# A nanobody against a cupin-fold enzyme: reading the interface edit by edit

Start with a tyrosine. It sits on a short helical stretch of the target, with lysines close by, and the binder surrounds it from several directions. Any binder for this site has to suit that ring and the positive charge around it.

The target is a (S)-ureidoglycine aminohydrolase cupin domain-containing protein from Chaetothyriales. The binder is a nanobody of 124 residues. Structures and binding effects were all computed; however plausible they look, nothing here was measured.

Target sequence: MPVQHASKIAQYKVPNLPEAGPNVFFGDVLGNKRLTGSYFLLEGPDPSTPPKYPYDESGVLVKGELSIEDETGQKVHLTAGDVFFISEGSTVTFSTPKFALAYKTSNRAHSKL

Starting nanobody: EVQLVESGGGLVQPGGSLRLSCAASGRIDSIKFMGWYRQAPGKGRELVAGIFRAIDDSGYADSVKGRFTISRDNAKNTLYLQMNSLRPEDTAVYYCAFGKRFFGLVELSRYDYWGQGTLVTVSS

Here is the predicted structure of the unmutated complex.
């Protein structure tokens, strides 16, 4: 399909990512072989540190609040509407006092393709 | 412990309306998500509509947008689903579910509470 969409209810269907813990949710919602859109959801207070990023990623915080700390110790604090970019090769830790919902786009293949 | 009881199902003609209720008993202070799921014969359970309690945000499956409205009554601890312009494909057992997590709410897990279901049949 030339244009893809996902309704807002997709935010409530994001699967748990068990290897990351019971508080981390992540799933692809749209995209192609080159670019993928996904939802990321984190319930605080336990943080999430994914593996070193194998791709570039841009995102926007949809709801809640999110802190991102990189391997240099720099930390940014986001609220809804704020955008972020994580470069390939980065190691980052995500944290929130309560919850965070983000939409992300990454230069990688969609898992269903 | 939370107990959920659905009511309001029944037989209705296409184009008709029904209002489902989900009465909650017990302490709901830790409940962050409230939603309606349905299961048609031979199909899996699907999320129809949901509310985040703390921010009063809601979402709907594409198949029901514009026809169904989810709401709650804080004073009665009751979740509602107003179903208008009903179609034969809306025939299903409808379940309410309350979840302690902000997200990840389709699981039958120890963190979620489910009602027993109420049957909606849309047939001429």
């Amino acid at each position: 399909m030339p244009v893809q969409h996902a309704s807002k209810i997709a935010q409530y269907k994001v699967p748990n990512l068990p290897e990351a813990g019971p508080n981390v949710f992540f799933g692809d919602v749209l995209g192609n072989k080159r670019l993928t859109g996904s939802y990321f959801l984190l319930e605080g207070p336990d943080p999430s540190t994914p593996p070193k990023y194998p791709y570039d990623e841009s995102g926007v915080l949809v709801k809640g609040e999110l802190s991102i700390e990189d391997e240099t110790g720099q930390k940014v604090h986001l609220t809804a509407g704020d955008v972020f970019f994580i470069s390939e090769g980065s190691t980052v830790t995500f944290s929130t006092p309560k919850f965070a919902l983000a939409y992300k786009t990454s230069n990688r293949a969609h898992s269903k393709l | 412990e939370v107990q959920l009881v659905e009511s309001g199902g029944g037989l209705v003609q296409p184009g008709g309306s029904l209002r489902l209720s989900c009465a909650a008993s017990g302490r709901i202070d830790s409940i962050k998500f409230m939603g309606w799921y349905r299961q048609a014969p031979g199909k899996g359970r699907e999320l129809v509509a949901g509310i985040f309690r703390a921010i009063d945000d809601s979402g709907y499956a594409d198949s029901v947008k514009g026809r169904f409205t989810i709401s709650r009554d804080n004073a009665k601890n009751t979740l509602y689903l107003q179903m208008n312009s009903l179609r034969p494909e809306d025939t299903a057992v409808y379940y309410c579910a309350f979840g302690k997590r902000f997200f990840g709410l389709v699981e039958l897990s120890r963190y979620d509470y489910w009602g027993q279901g109420t049957l909606v049949t849309v047939s001429s």

Numbering is sequential along each chain, not an antibody scheme. The tyrosine is the target's Tyr12. In the starting model, the binder's Phe33, Leu47 and Phe52 rested against it. Binder Asp57 formed salt bridges with target Lys8 and Lys63. From the third loop, CDR3, Arg101, Phe102 and Phe103 reached target Phe25, Leu41, Glu43 and Phe99.

Each mutant was compared with the reference, meaning the best design so far. I describe the edits first, so you can guess before hearing the prediction.

## 1. Ser58Gly + Leu105Ile

Ser58, in CDR2, gave a backbone hydrogen bond to target Lys8. Leu105, in CDR3, made only light contact with Tyr12. The edits removed one side chain and reshaped the other.

The mutant was predicted to be about as stable as the reference, which stayed in place. Gly58 kept the bond to Lys8, as one might expect of a backbone contact. Ile105 had no lasting contact, and the neighbouring Phe102 took over from Phe103 against Leu41.

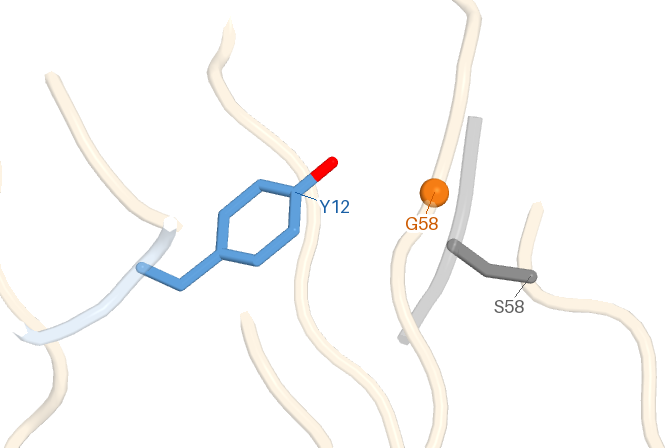
Close-up of Ser58Gly, old side chain gray and new one orange, with target residue Tyr12 in blue. Only one of the repeated predictions is pictured each time, with dashes for its possible hydrogen bonds; only those that persist from model to model count as bonds in the text.

## 2. Gly104Leu + Leu105Ser

Both edits were in CDR3. Gly104 lightly touched target Tyr12, Val14 and Phe25, and Leu105 lightly touched Tyr12. Together they moved the greasy side chain one position along.

Stability was again predicted to be essentially unchanged, and the reference stood. Neither new residue held a steady contact. Arg101 gained contact with Pro22, and Phe102 with Leu41. With so little at stake at either position beforehand, a flat result is unsurprising.

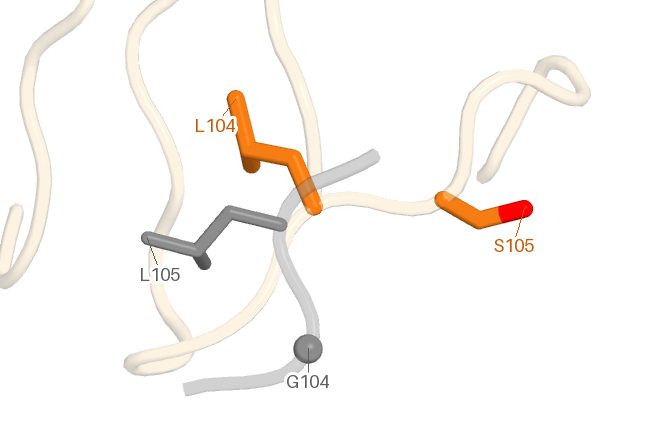
Close-up of Gly104Leu and Leu105Ser, with the old binder laid onto the new pose and no target residue close enough to be drawn.

## 3. Arg101Lys + Phe103Leu

Arg101 used its side chain to hydrogen-bond the backbone of target Pro22, and lay against Phe25 and Glu43. Phe103 sat among Phe25, Leu41 and Phe99. The edits kept the charge at one position and the greasiness at the other, with different shapes.

No clear change in stability was predicted, so the reference remained. The binder settled differently. Lys101 lost its steady contacts, and Leu103 kept Phe25 and Leu41 but not Phe99. Asp57 lost its salt bridge to Lys63, while Ile55 and Asp57 moved against Tyr12. Gains and losses may simply have offset each other.

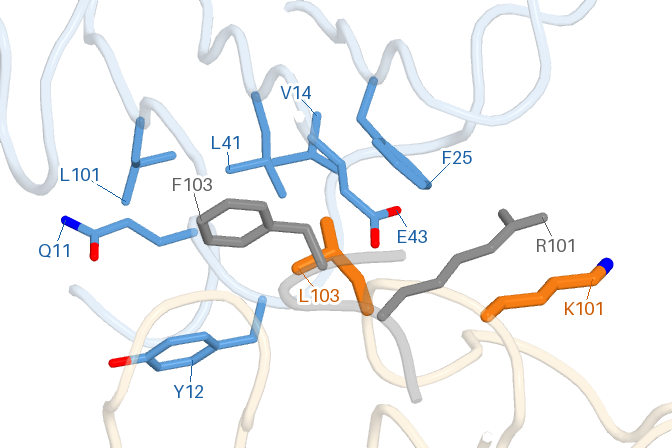
Close-up of Arg101Lys and Phe103Leu, with target residues Gln11, Tyr12, Val14, Phe25, Leu41, Glu43 and Leu101.

## 4. Phe102Tyr + Glu107Asp

Phe102 gave a backbone hydrogen bond to target Glu43 and lay against Glu43 and Phe99. Glu107 had no steady contact. One edit added a hydroxyl to a ring; the other shortened an acid.

This mutant was predicted to stabilize the complex, and it became the reference, carrying both edits forward. Tyr102 kept the earlier contacts and added Lys98. A ring with a polar group plausibly suits a patch that mixes Phe99 with charged neighbours. Asp107 still touched nothing steadily, so Tyr102 is the likelier contributor, but the pair was not separated.

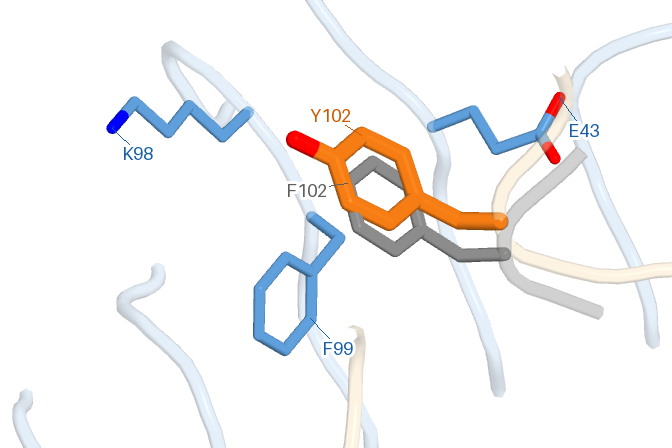
Close-up of Phe102Tyr, with target residues Glu43, Lys98 and Phe99.

## 5. Gly59Gln + Tyr102Phe

Gly59, in CDR2, lightly touched target Ile9 and Tyr12. Tyr102 held Glu43 through its backbone and lay against Glu43, Lys98 and Phe99. The edits put a long polar side chain at 59 and took the hydroxyl back off 102.

The complex was predicted to be destabilized, and the reference was kept. The model gave no trustworthy placement for the mutant, so its contacts cannot be read. Losing the hydroxyl or crowding position 59 could each be responsible.

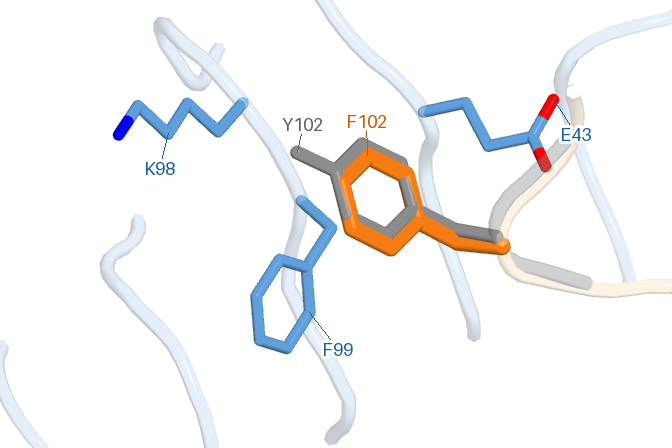
Close-up of Tyr102Phe, with target residues Glu43, Lys98 and Phe99.

## 6. Asp57Phe + Gly59Trp

Asp57 made a salt bridge with target Lys8, and Gly59 lay lightly by Ile9 and Tyr12. Both edits introduced large aromatic side chains, one of them in place of a negative charge.

A strong destabilization was predicted, leaving the reference as it was. Again no reliable pose emerged. The likely reason is the loss of an acid facing lysines, though the bulk of Trp59 may have contributed.

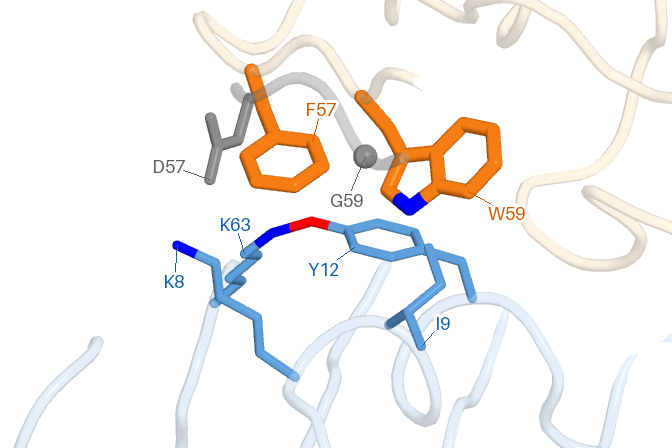
Close-up of Asp57Phe and Gly59Trp, with target residues Lys8, Ile9, Tyr12 and Lys63.

## 7. Arg101Ser + Tyr102Phe

In this reference, Arg101 formed a salt bridge with target Glu43. Its neighbour Tyr102 held Glu43 by its backbone and touched Lys98 and Phe99. The edits cut the arginine down to a small neutral side chain and removed the tyrosine's hydroxyl.

The prediction was a destabilized complex, and the reference did not change. The mutant's placement was too uncertain to interpret. Serine cannot replace arginine's charge opposite Glu43, which is a reasonable partial explanation, but Tyr102Phe was present too.

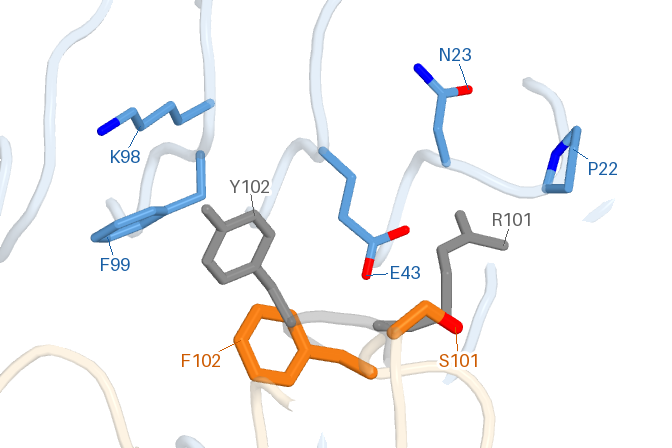
Close-up of Arg101Ser and Tyr102Phe, the variant laid onto the earlier design's pose, with target residues Pro22, Asn23, Glu43, Lys98 and Phe99.

## 8. Tyr102Asn + Phe103Ile

Tyr102 had the contacts just described. Phe103 was deeply engaged, touching target Phe25, Leu41, Leu42, Glu43, Phe99, Ala100 and Leu101, with a backbone hydrogen bond to Glu43. These edits removed two adjacent aromatic rings.

Here too the mutant was predicted to destabilize the complex, and the reference held. No dependable pose was available. Losing both rings beside Phe25 and Phe99 probably cost favourable contact, but the two edits cannot be told apart.

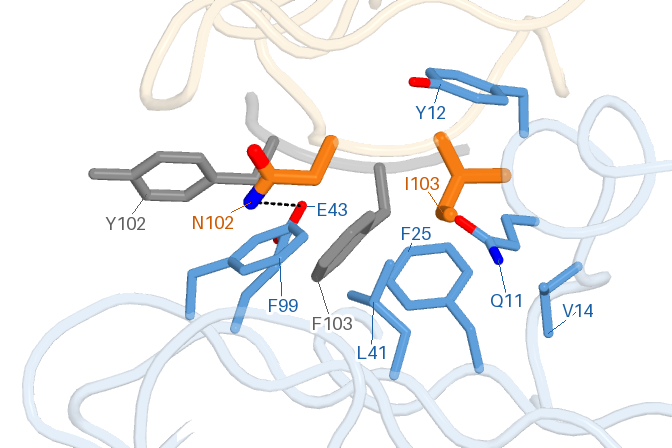
Close-up of Tyr102Asn and Phe103Ile, with target residues Gln11, Tyr12, Val14, Phe25, Leu41, Glu43 and Phe99.

## 9. Phe103Ser + Leu108Asn

Phe103 still had its wide set of greasy contacts, and Leu108 had no steady one. Both edits replaced a hydrophobic side chain with a smaller or more polar one.

The complex was predicted to be stabilized. Both edits went forward in a new reference. The binder shifted: Ser103 hydrogen-bonded the backbone of target Val14 and stayed against Phe25, while Asn108 only grazed Asn16. Binder Lys32 gained a salt bridge with Glu43, and Phe52 reached Leu41. Tyr102 lost its backbone bond to Glu43 and its contact with Lys98. Perhaps the smaller residue let the loop resettle, but the edits came together.

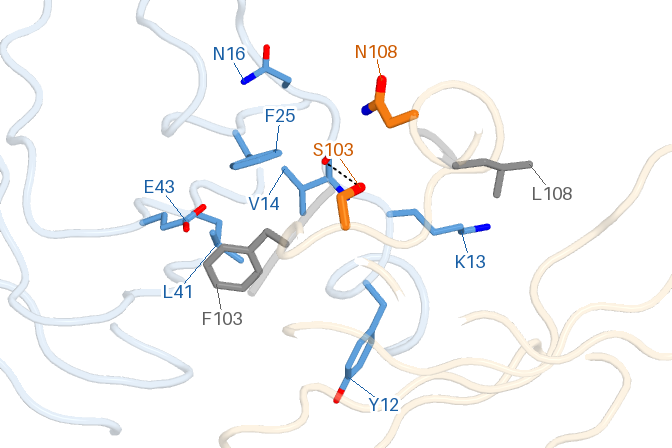
Close-up of Phe103Ser and Leu108Asn, with target residues Tyr12, Lys13, Val14, Asn16, Phe25, Leu41 and Glu43.

## 10. Ser103Ile

This single edit replaced Ser103, with its hydrogen bond to the backbone of Val14 and its contact with Phe25, by a bulkier, purely greasy side chain.

It was predicted to destabilize the complex strongly, so Ser103 stayed in the reference. Ile103 actually touched more of the target: Tyr12, Lys13, Val14 and Phe25. Tyr102 even regained its backbone bond to Glu43, while Leu105 lost Lys13 and Pro15. Isoleucine's side chain cannot hydrogen-bond, which may be part of the cost; the contact list alone would not have predicted so large a drop.

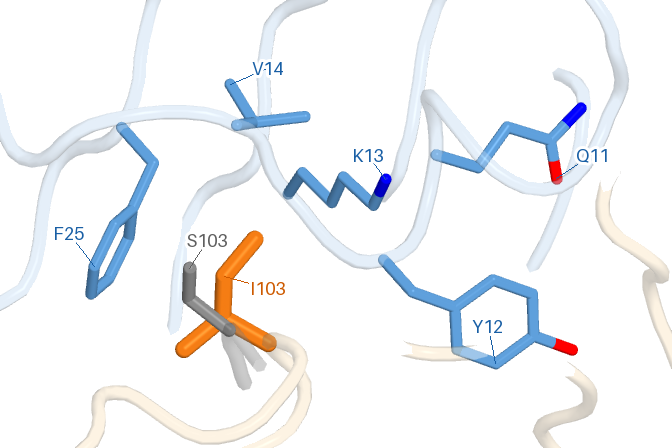
Close-up of Ser103Ile, with target residues Gln11, Tyr12, Lys13, Val14 and Phe25.

## 11. Gly50Leu + Asp57Val

Gly50 sat lightly near target Ile9 and Tyr12. Asp57 now bridged both Lys8 and Lys63, and its backbone hydrogen-bonded Tyr12. The edits filled the glycine position and swapped the acid for a greasy side chain.

A strongly destabilized complex was predicted, and the reference was retained. The pose could not be trusted. Valine cannot pair with two lysines, so lost charge is again a sensible suspect, with Leu50 as a possible accomplice.

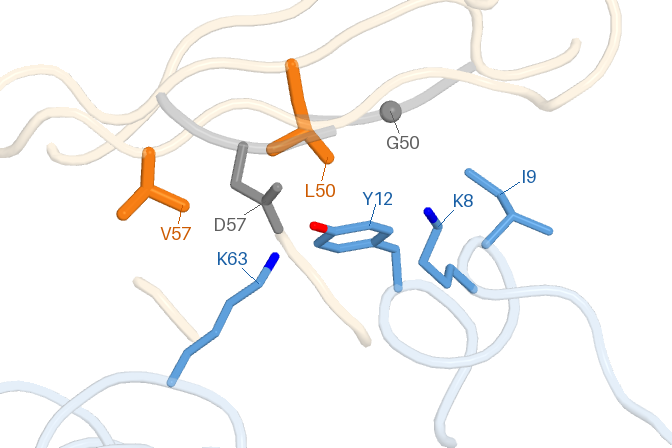
Close-up of Gly50Leu and Asp57Val, with target residues Lys8, Ile9, Tyr12 and Lys63.

## 12. Phe52Tyr

Phe52, in CDR2, lay against target Tyr12, Leu41 and Lys63. The lone edit kept the ring and added a hydroxyl.

The mutant was predicted to stabilize the complex, and Tyr52 joined the reference. Its side chain hydrogen-bonded Lys63, kept Tyr12 and exchanged Leu41 for Phe99. Tyr102 recovered its backbone bond to Glu43, though the Lys32 salt bridge to Glu43 disappeared. A ring that can also offer lysine a polar partner seems the simplest explanation.

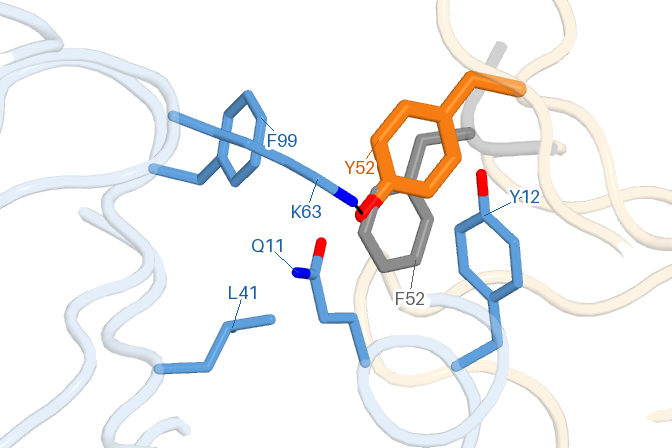
Close-up of Phe52Tyr, with target residues Gln11, Tyr12, Leu41, Lys63 and Phe99.

## 13. Ser58Thr + Leu105Ser

Ser58 now gave backbone hydrogen bonds to both Lys8 and Tyr12, and Leu105 lightly touched Tyr12. One edit added a methyl group; the other replaced a greasy side chain with a small polar one.

Strong destabilization was predicted, and the reference stayed. Thr58 kept both backbone bonds, and Ser105 rested on Lys13. Elsewhere, Tyr52 lost its hydrogen bond to Lys63 and its contact with Phe99, and Arg101 lost the backbone of Pro22. Those losses fit the result, but this mutant cannot say which edit caused them.

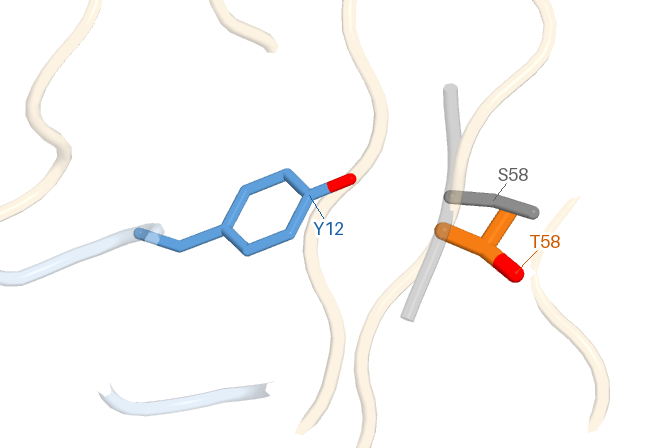
Close-up of Ser58Thr, with target residue Tyr12.

## 14. Ala54Glu + Leu105Ser

Ala54, in CDR2, had no steady contact, and Leu105 had its light touch on Tyr12. The first edit introduced a negative charge, and the second again brought in serine.

The predicted effect was strongly destabilizing, and neither edit was kept. Glu54 did form a salt bridge with target Lys98, and Ser105 lightly touched Tyr12, Lys13, Val14 and Pro15. Yet Tyr52 lost Phe99, and Arg101 lost its bond to the Pro22 backbone. One new charge pair evidently did not compensate in the model.

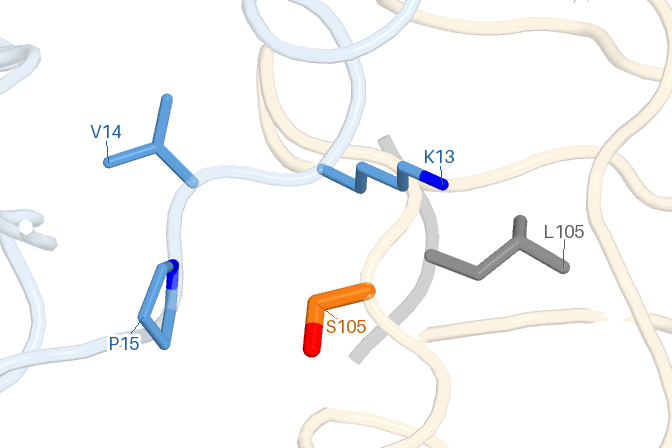
Close-up of Leu105Ser, with target residues Lys13, Val14 and Pro15.

## 15. Tyr52Ile

Tyr52 touched Tyr12, Lys63 and Phe99 and hydrogen-bonded Lys63. This edit, alone, removed both ring and hydroxyl.

The complex was predicted to be strongly destabilized, and Tyr52 remained in the reference. Ile52 still touched Tyr12 and Lys63, but Phe99 and the hydrogen bond were gone. New contacts from Ile55 to Lys63 and Leu105 to Lys13 did not make up for them. The loss probably reflects the missing ring and polar group together.

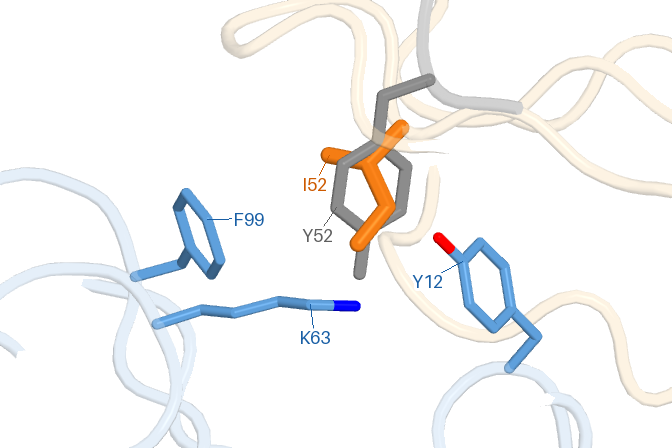
Close-up of Tyr52Ile, with target residues Tyr12, Lys63 and Phe99.

## 16. Ser58Thr

Here threonine at 58 was tried by itself, where Ser58 bonded Lys8 and Tyr12 through its backbone.

Predicted stability was practically the same, so the reference kept Ser58. Thr58 preserved both bonds, as expected when the backbone does the work. This shifts suspicion for mutant 13 toward Leu105Ser, although an effect of the pairing remains possible.

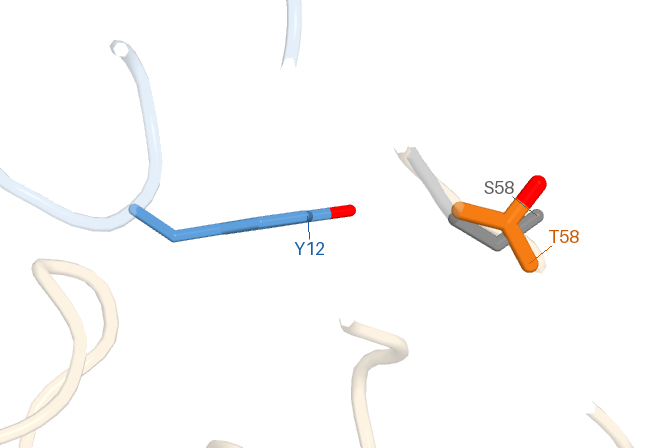
Close-up of Ser58Thr, with target residue Tyr12.

## The final design

The overall best was the reference set by mutant 12. It carries Phe52Tyr, Phe102Tyr, Phe103Ser, Glu107Asp and Leu108Asn, and is predicted to form a much more stable complex than the starting nanobody.

Final nanobody: EVQLVESGGGLVQPGGSLRLSCAASGRIDSIKFMGWYRQAPGKGRELVAGIYRAIDDSGYADSVKGRFTISRDNAKNTLYLQMNSLRPEDTAVYYCAFGKRYSGLVDNSRYDYWGQGTLVTVSS

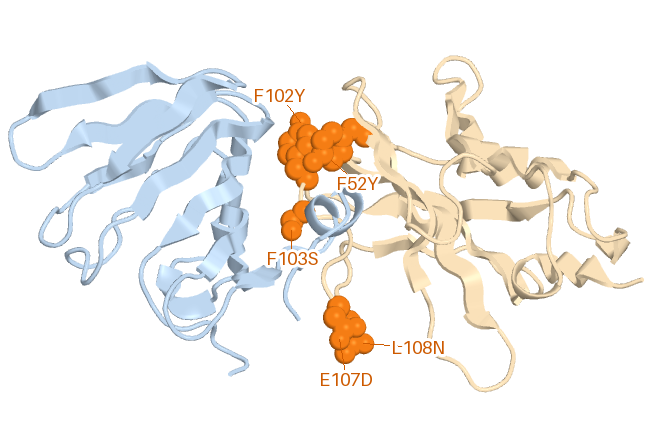
The whole final complex, target pale blue and binder pale orange, with side chains that differ from the start as orange spheres.

## What this target wants from a binder

The predictions favor an acid at binder position 57, facing target Lys8 and Lys63. Both greasy replacements were strongly unfavourable, though each came with a filled glycine, at 59 or 50. Leaving those glycines small is the cautious choice.

Position 52 gives the clearest lesson, because its edits were tested alone: tyrosine over phenylalanine, and certainly over isoleucine. It offers a ring to Tyr12 and Phe99 and a hydrogen bond to Lys63. Tyrosine also looks favoured at 102, beside Glu43 and Phe99, but every edit there had a companion.

At 103, small and polar serine is preferred over isoleucine in the later design. The final model keeps its contact with Phe25 but not the hydrogen bond to Val14, so the reason stays open. Arginine at 101 is worth keeping for Glu43 and the Pro22 backbone, although lysine was tolerated in one early pair.

Position 58 works through its backbone and accepted glycine or threonine. Leu105 is best left alone: serine there was harmless early on but accompanied two large predicted losses later. Phe33 and Leu47 touch the helix around Tyr12 but were never varied.

Above all, avoid trading charge or a polar-tipped ring for plain grease, and do not assume that an added salt bridge or a longer contact list means a better binder.